Engineer: What is the target, and where does the binder sit?

Analyst: It is an actinomycete protein with a tetracyclin repressor-like C-terminal domain. The site is mostly helical, mixing hydrophobic patches with acidic and polar side chains. All structures and effects here come from computation, not experiment.

Engineer: The target sequence is: MQPRGRRQAADASADHYCVHVASSTFVEDSTPVECIFVERVDVIADAAIGVIAAEGMRGLTHRAVDRAAGLPVGSTSYYARTRAALLELTIARIVVLDQAPTGASGSLAEFIAGYAFEAITSGRTRMLARYEFALEATRRPELRAVYDEGGLQIRRQAAAALEAAGSADPSRHARVVVDWMEGTIFGALAGTGSLAPPDLDELVASAREILTGIGVA

The starting design, a 69-residue minibinder, is: GIFLFASFIDLSNIKDMSMAKLWIYIGRLEKYIKAYDGKDSSEAEKKLFKKNVKDLQKLYDELKKREKS

Predicted structure:
């Protein structure tokens, strides 16, 4: 599938918004160009994630993001005029990308392992940027609040999943599973043993052991 | 085993939300809506989906309002 060639949608009027929905159930058509504004913001946020992952927080500038995104100088500042706005846009994108899939197949252990495996493989850049933000959030209350919102969503999803699977204490078991998953991903990407990260089969085995230990089949 | 996740969104204070929170909620709803499969949905799931569509529209309207101010 070739990508859309919407390179110059930065007519950039703040007047253009649309509901860009893939579902045929509720195509909301305002005008063809409104979806481009939201897509351009995502392109900028993804580029910012890449800059942070490669250069650290100190490397994050509007110009670095423009260059990484292949956009004209000034493109990022149009969507995020200040560094604070750029950080907000970027952390929001990371939180969205961290969100667990809404559909699932296979066992709960396979779902948890697959989520972790995606994070250490195709999600590597996103996760490295996430760790930079996590450390910044310890020193910046405005970032702390955004980060906590993402963490709350993940814990709610885990608790609901564990309750459906028969957990006797879904909230506490969700913390056990999420903490194991976060530690495993960090270990694979940046921690001790990152030169020999687990493969998917090892992650499935570990997920099964955790679930057995908390009494979930 | 079949495993369903629901999106939980509260827009009661939308006017006071930071831009980051608006972007988070938009991204979450878009992801959930794209993944929605009505084939085996319960009536509760269908009701939630309809709510999520309305909420996404409210979020886009708020973005548009802020861009004009």
């Amino acid at each position: 599938m070739q990508p859309r060639g919407r390179r110059q949608a930065a007519d950039a009027s703040a007047d253009h918004y649309c509901v860009h929905v893939a579902s045929s159930t509720f195509v909301e058509d305002s005008t063809p160009v409104e979806c481009i504004f939201v897509e351009r913001v995502d392109v900028i946020a993804d580029a910012a994630i890449g800059v942070i992952a490669a250069e650290g927080m100190r490397g994050l500038t509007h110009r670095a993001v423009d260059r990484a995104a292949g956009l004209p100088v000034g493109s990022t500042s149009y969507y995020a005029r200040t560094r604070a706005a750029l950080l907000e846009l970027t952390i929001a994108r990371i939180v969205v990308l961290d969100q667990a899939p809404t559909g699932a197949s296979g066992s709960l252990a396979e779902f948890i392992a697959g989520y972790a495996f995606e994070a250490i493989t195709s999600g590597r850049t996103r996760m490295l940027a996430r760790y930079e933000f996590a450390l910044e959030a310890t020193r910046r209350p405005e970032l702390r609040a955004v980060y906590d919102e993402g963490g709350l969503q993940i814990r709610r999803q885990a608790a609901a999943a564990l309750e459906a699977a028969g957990s006797a204490d879904p909230s506490r078991h969700a913390r056990v599973v999420v903490d194991w998953m976060e530690g495993t991903i960090f270990g694979a990407l940046a921690g001790t043993g990152s030169l020999a990260p687990p493969d998917l089969d090892e992650l499935v085995a570990s997920a099964r052991e955790i679930l057995t230990g908390i009494g979930v089949a | 085993g079949i495993f369903l996740f629901a999106s939980f969104i509260d827009l009661s204070n939308i006017k006071d939300m930071s831009m980051a929170k608006l972007w988070i909620y938009i991204g979450r709803l878009e992801k959930y809506i794209k993944a929605y499969d009505g084939k085996d949905s319960s009536e509760a799931e269908k009701k939630l989906f309809k709510k999520n569509v309305k909420d996404l529209q409210k979020l886009y309207d708020e973005l548009k309002k802020r861009e004009k101010s």

Each mutant is compared with the baseline, the best design so far. Does Leu4Thr + Phe8Tyr + Gly27Arg give better affinity?

Analyst: No, predicted affinity is poorer. Leu4 has no lasting contact, Phe8 rests on the target's Arg156, and Gly27 grazes its Val96. Arginine may be too bulky where glycine faces the target, but the mutant has no reliable placement to confirm that.

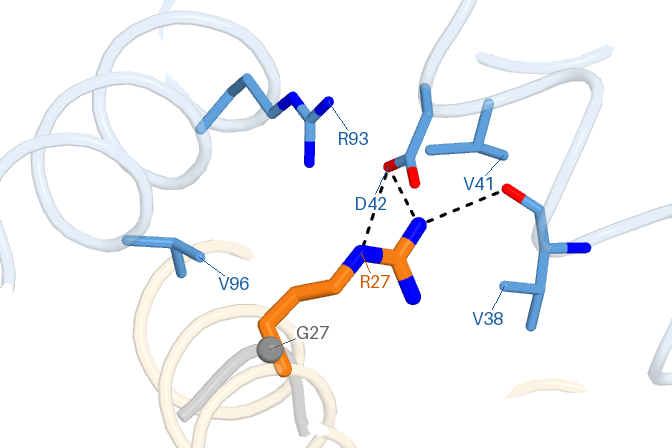
Gly27Arg near target Val38, Asp42 and Val96, with the old side chain gray, the new one orange and target residues blue. Only one of the repeated predictions is pictured each time, with dashes for its possible hydrogen bonds; the text counts only contacts that most of the models share.

Engineer: True or false: Glu30Asp + Ile33Gln + Gln57Asp binds less tightly than the baseline.

Analyst: True, in the prediction. Glu30 only brushes the target's Val38, the other two make no steady contact, and the mutant's position is uncertain. Extra negative charge may suit this acidic site badly, though the contacts don't settle it.

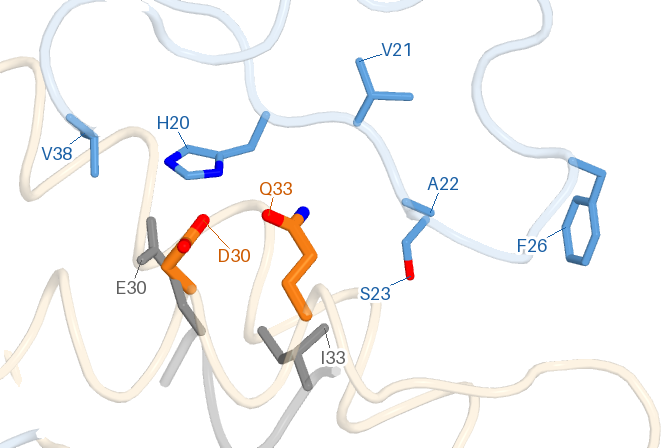
Ile33Gln and Glu30Asp with target His20, Val21, Phe26 and Val38.

Engineer: True or false: Phe5Gln + Arg28Glu + Ile33Ser strengthens binding.

Analyst: False; modelled binding gets much weaker, with no dependable pose. In the baseline, Phe5 lies against target Thr102 and Gln157, while Arg28 packs on Gln99 and Gln153 and forms a salt bridge with Glu149. Glutamate would turn that attraction into repulsion, a likely contributor. Ile33 has no regular partner.

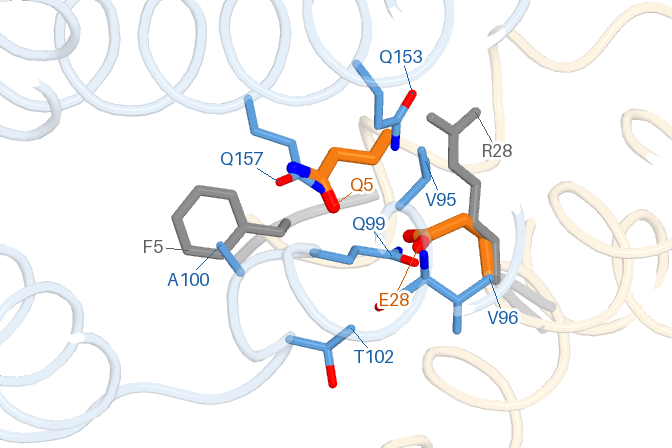
Phe5Gln and Arg28Glu laid onto the earlier design's pose, with target Gln99, Thr102, Gln153 and Gln157.

Engineer: Weaker or stronger: the binder with Val53Asp + Leu56Arg?

Analyst: Weaker, by prediction, and it cannot be placed with confidence. Val53 sits against the target's Phe26, a greasy surface that would offer aspartate little in return for shedding water. Leu56 makes no steady target contact, so arginine there might instead disturb the binder's own packing.

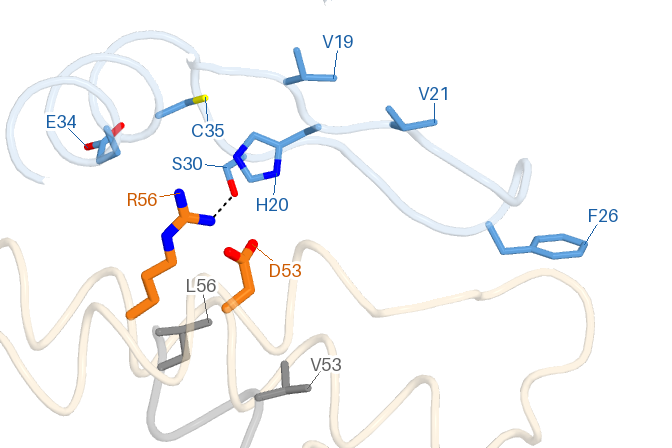
Leu56Arg and Val53Asp with target Phe26, Ser30, Glu34 and Cys35.

Engineer: Does Met19Leu + Lys31Val + Leu56Phe impair binding?

Analyst: No; predicted binding is about the same, so the baseline stays. Lys31 packs on target Gln99 and hydrogen-bonds to its backbone, whereas valine merely skims Val96. The pose shifts, and Phe8 leaves target Arg156. In exchange, Phe56 gains target Val38, Leu19 gains Ala85, and the backbones of Leu19 and Ala20 bond to Glu88, which Met19 only grazes. Gains and losses seem to cancel.

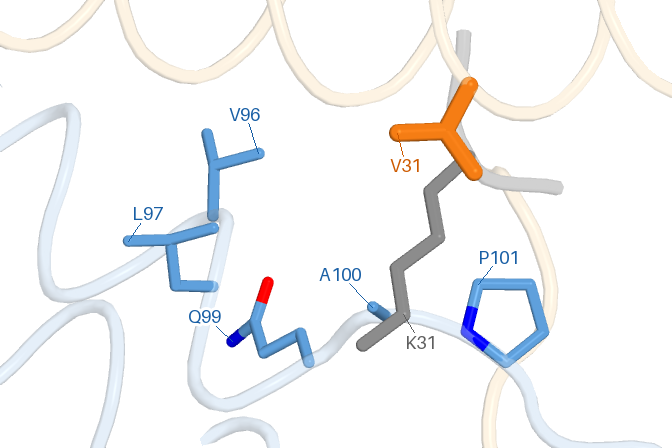
Lys31Val beside target Val96, Leu97 and Gln99.

Engineer: How would you characterise the effect of Gly1Gln + Trp23Tyr?

Analyst: Favourable: computed binding improves, and this becomes the baseline. Trp23 contacts target Phe37 and Val41; the smaller tyrosine keeps Val41 and trades Phe37 for Leu89. Gln1 reaches target Gly103, where glycine holds nothing. As the binder shifts, its Lys34 meets target Tyr17 and its Tyr60 meets Cys35. The smaller ring may allow better seating, but the two mutations aren't separated.

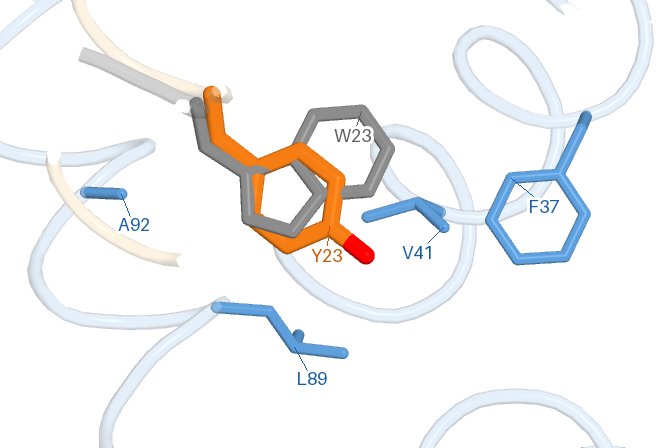
Trp23Tyr among target Phe37, Val41, Leu89 and Ala92.

Engineer: Does Ile2Leu + Phe5Asp give better affinity than the new baseline?

Analyst: No, affinity is expected to be poorer. Neither residue at position 2 holds a contact. Phe5 now lightly touches target Gln99, Gln153 and Gln157, and aspartate brushes only Gln157. Losing the ring's hydrophobic surface may matter, though such faint contacts explain little.

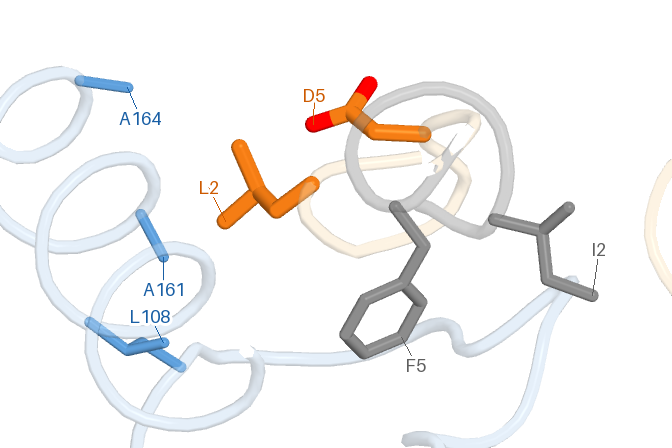
Phe5Asp and Ile2Leu, with the old binder laid onto the new pose, near target Leu108, Ala161 and Ala164.

Engineer: True or false: Lys34Phe + Lys64Arg binds less tightly.

Analyst: True, the predicted drop is large, and no trustworthy pose emerges. The binder's Lys34 lies on target Tyr17, and its Lys64 on target Glu34. One mutation removes a charge, while the other keeps it on a broader group. The contacts don't reveal which does the harm.

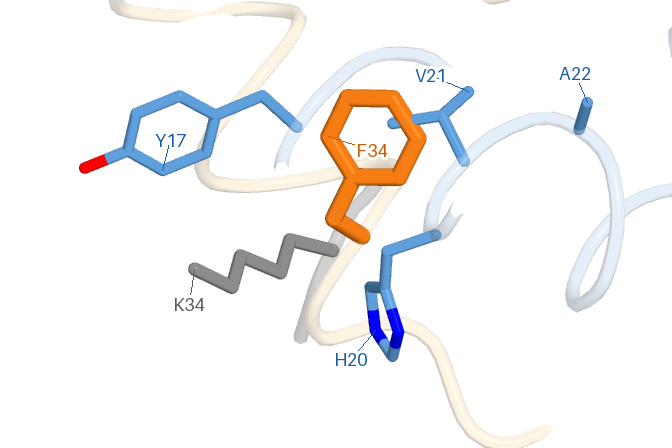
Lys34Phe laid onto the earlier design's pose, with target Tyr17, His20 and Val21.

Engineer: True or false: Gln1Ser + Phe49Tyr + Tyr60Lys strengthens binding.

Analyst: False; it weakens in the model. Ser1 loses target Gly103 and Tyr49 loses Thr25. Lys60 forms a salt bridge with target Glu39 but gives up the ring's packing on Glu34 and Cys35. The binder moves, and its Phe8, Ile26 and Lys34 lose contacts too. One new ion pair apparently cannot repay so much packing.

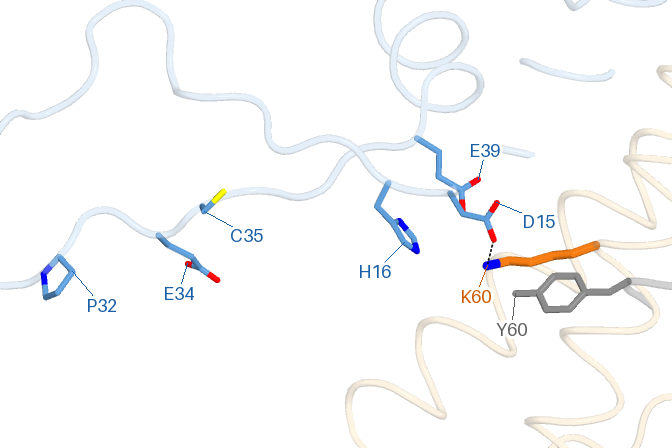
Tyr60Lys with target Glu34, Cys35 and Glu39.

Engineer: Weaker or stronger with Met19Tyr + Lys64Leu?

Analyst: Predicted to be far weaker, with no settled pose. Met19 hardly touches target Glu88, and leucine removes the positive charge of Lys64 beside target Glu34. Both mutants that replace Lys64 fare very badly, which hints that lysine itself matters, though each carries a second mutation.

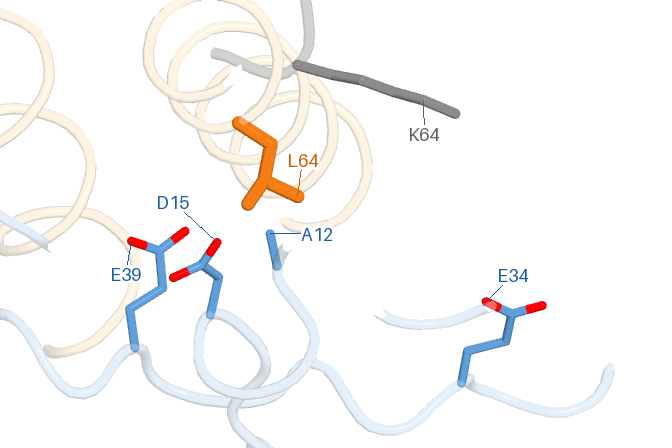
Lys64Leu near target Asp15, Glu34 and Glu39.

Engineer: Does Tyr25His + Tyr60Lys impair binding?

Analyst: Yes, severely, according to the prediction. Tyr25 grazes target Glu149, and histidine loses even that. Lys60 only skims target Glu34 and Cys35. In the shifted pose, the binder's Glu67 gains a hydrogen bond to target Tyr78, but Phe8 and Leu63 lose their packing, and its Asp61 comes near the like-charged target Glu34. Again, lysine seems a poor substitute for a broad ring at position 60.

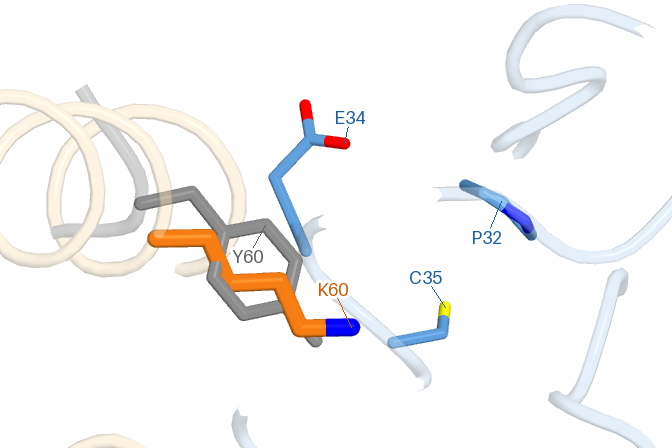
Tyr60Lys beside target Pro32, Glu34 and Cys35.

Engineer: What is the effect of Phe3Tyr + Glu30Lys?

Analyst: Favourable: predicted binding improves, and both carry forward. Position 3 has no stable contact with either ring. Glu30 sits near the target's Asp42, negative against negative, while lysine lightly touches Asp42 and Val38. The pose adjusts: Tyr25 hydrogen-bonds to target Glu149, and Arg28 to Gln99 and Gln153, although Lys34 leaves Tyr17. Relief of repulsion is the likeliest explanation.

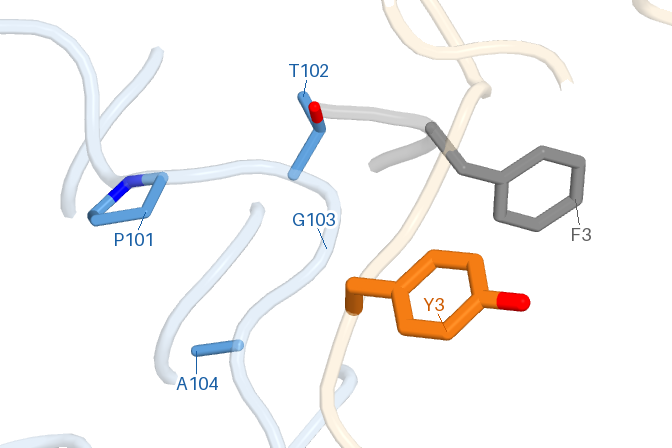
Phe3Tyr, with the old binder laid onto the new pose, near target Pro101, Thr102 and Gly103.

Engineer: Does Ile24Met + Ala35Ser + Glu67Arg give better affinity?

Analyst: Yes, computed affinity is better, making this the baseline. Glu67 lies near the like-charged target Glu34; arginine forms a salt bridge with it and rests on Phe37. Met24 keeps isoleucine's contacts with target Ala92, Val95 and Glu149 and adds Val146. Ser35 touches target Thr102 less than alanine does, and a shift costs Arg28 its hydrogen bond to Gln99. The charge reversal looks helpful, but isn't isolated.

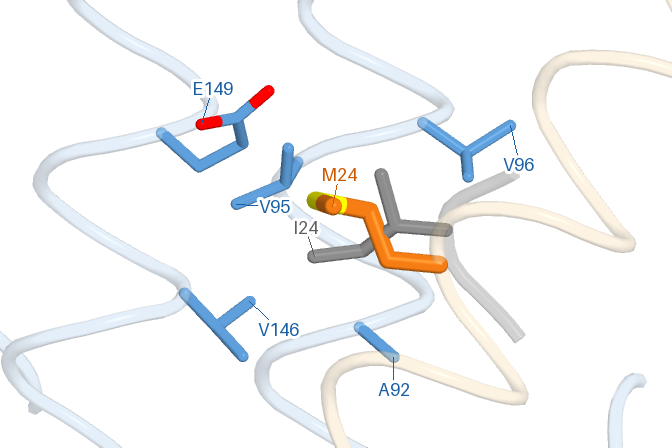
Ile24Met among target Ala92, Val95, Val146 and Glu149.

Engineer: True or false: Phe5Ser + Tyr25Asn + Arg67Met binds less tightly.

Analyst: True, and by a wide predicted margin. Ser5 loses the ring's contacts with target Gln153, Arg156 and Gln157, and Asn25 loses both packing and a hydrogen bond at Glu149. The binder adopts a different pose, with Met67 against target Ala80, Ala85 and Leu89, backbone-bonded to Arg81, and away from Glu34. Removing three anchors together probably undoes the original fit.

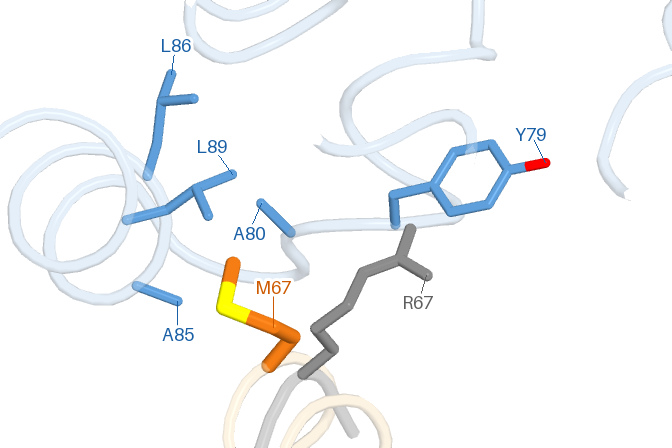
Arg67Met, with the old binder laid onto the new pose, near target Ala80, Ala85 and Leu89.

Engineer: True or false: Arg28Asn + Arg67Val strengthens binding.

Analyst: False; binding is predicted to weaken. Asn28 keeps target Gln99 but loses Gln153 and the salt bridge to Glu149. Val67 keeps target Phe37 but cannot pair with Glu34. With the binder displaced, Lys30 also loses a salt bridge to target Glu39, Met24 leaves Val146, and Tyr32 stops bonding to Gln157. Short, neutral side chains seem unable to replace the arginines' reach and charge.

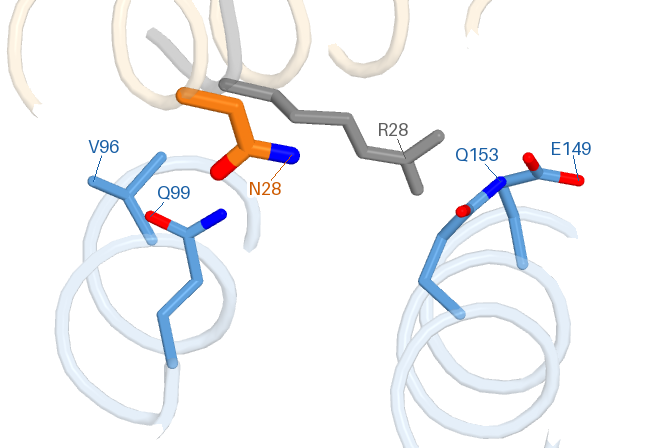
Arg28Asn with target Gln99, Glu149 and Gln153.

Engineer: Weaker or stronger with Met24Ile + Phe49Tyr?

Analyst: Neither; the prediction is about level, so the baseline stands. Ile24 retains target Ala92 and Val95 but drops Val146 and Glu149. Tyr49 only brushes target Ser24 and Thr25, where phenylalanine packs on Thr25. Tyr25, Lys31 and Tyr32 each lose a contact as well. These contacts appear dispensable, which suggests Met24 is not the main source of the earlier gain.

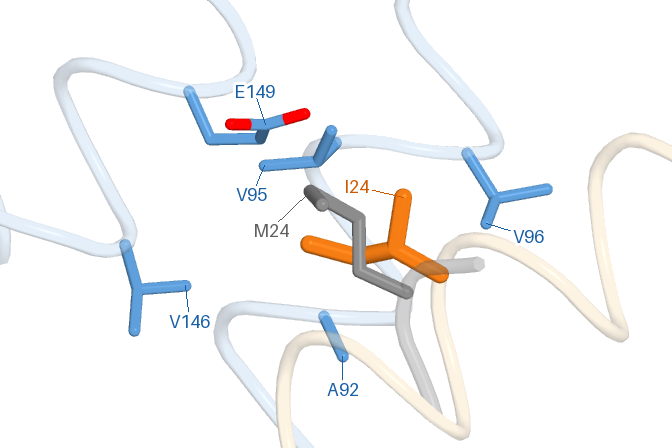
Met24Ile among target Ala92, Val95, Val146 and Glu149.

Engineer: Which design is best overall?

Analyst: The one with Gly1Gln + Phe3Tyr + Trp23Tyr + Ile24Met + Glu30Lys + Ala35Ser + Glu67Arg. It is predicted to bind far better than the start, with a confidently modelled interface.

Its sequence is: QIYLFASFIDLSNIKDMSMAKLYMYIGRLKKYIKSYDGKDSSEAEKKLFKKNVKDLQKLYDELKKRRKS

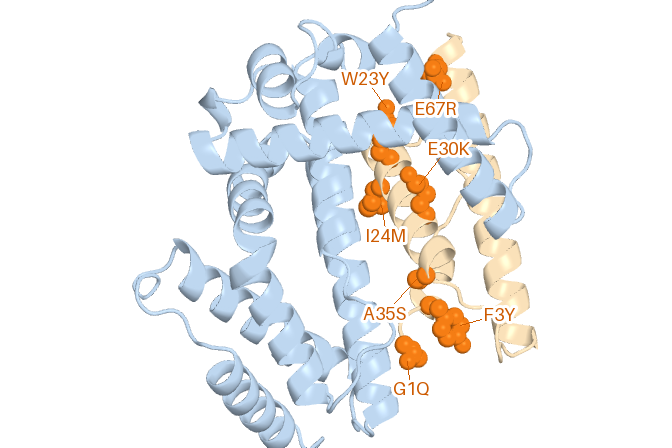
The whole final complex, with the target pale blue, the binder pale orange and side chains that differ from the start as orange spheres.

Engineer: What does this target want from a binder?

Analyst: The predictions favour long, positive side chains facing its acids: binder Arg28 at target Glu149, Lys30 at Glu39 and Asp42, and Lys64 and Arg67 at Glu34. They also favour aromatic rings at position 5, over target Gln153, Arg156 and Gln157, at 25, against Glu149, and at 60, on Glu34 and Cys35. The hydrophobic patches suit binder Tyr23 on Val41 and Leu89, methionine or isoleucine at 24 on Ala92 and Val95, and Val53 on Phe26.

They argue against negative charge at binder positions 28, 30 and 67, against trading those rings for small or charged residues, and against charge at 53 or bulk at 27. Every mutation is made alongside others, so each preference remains an inference.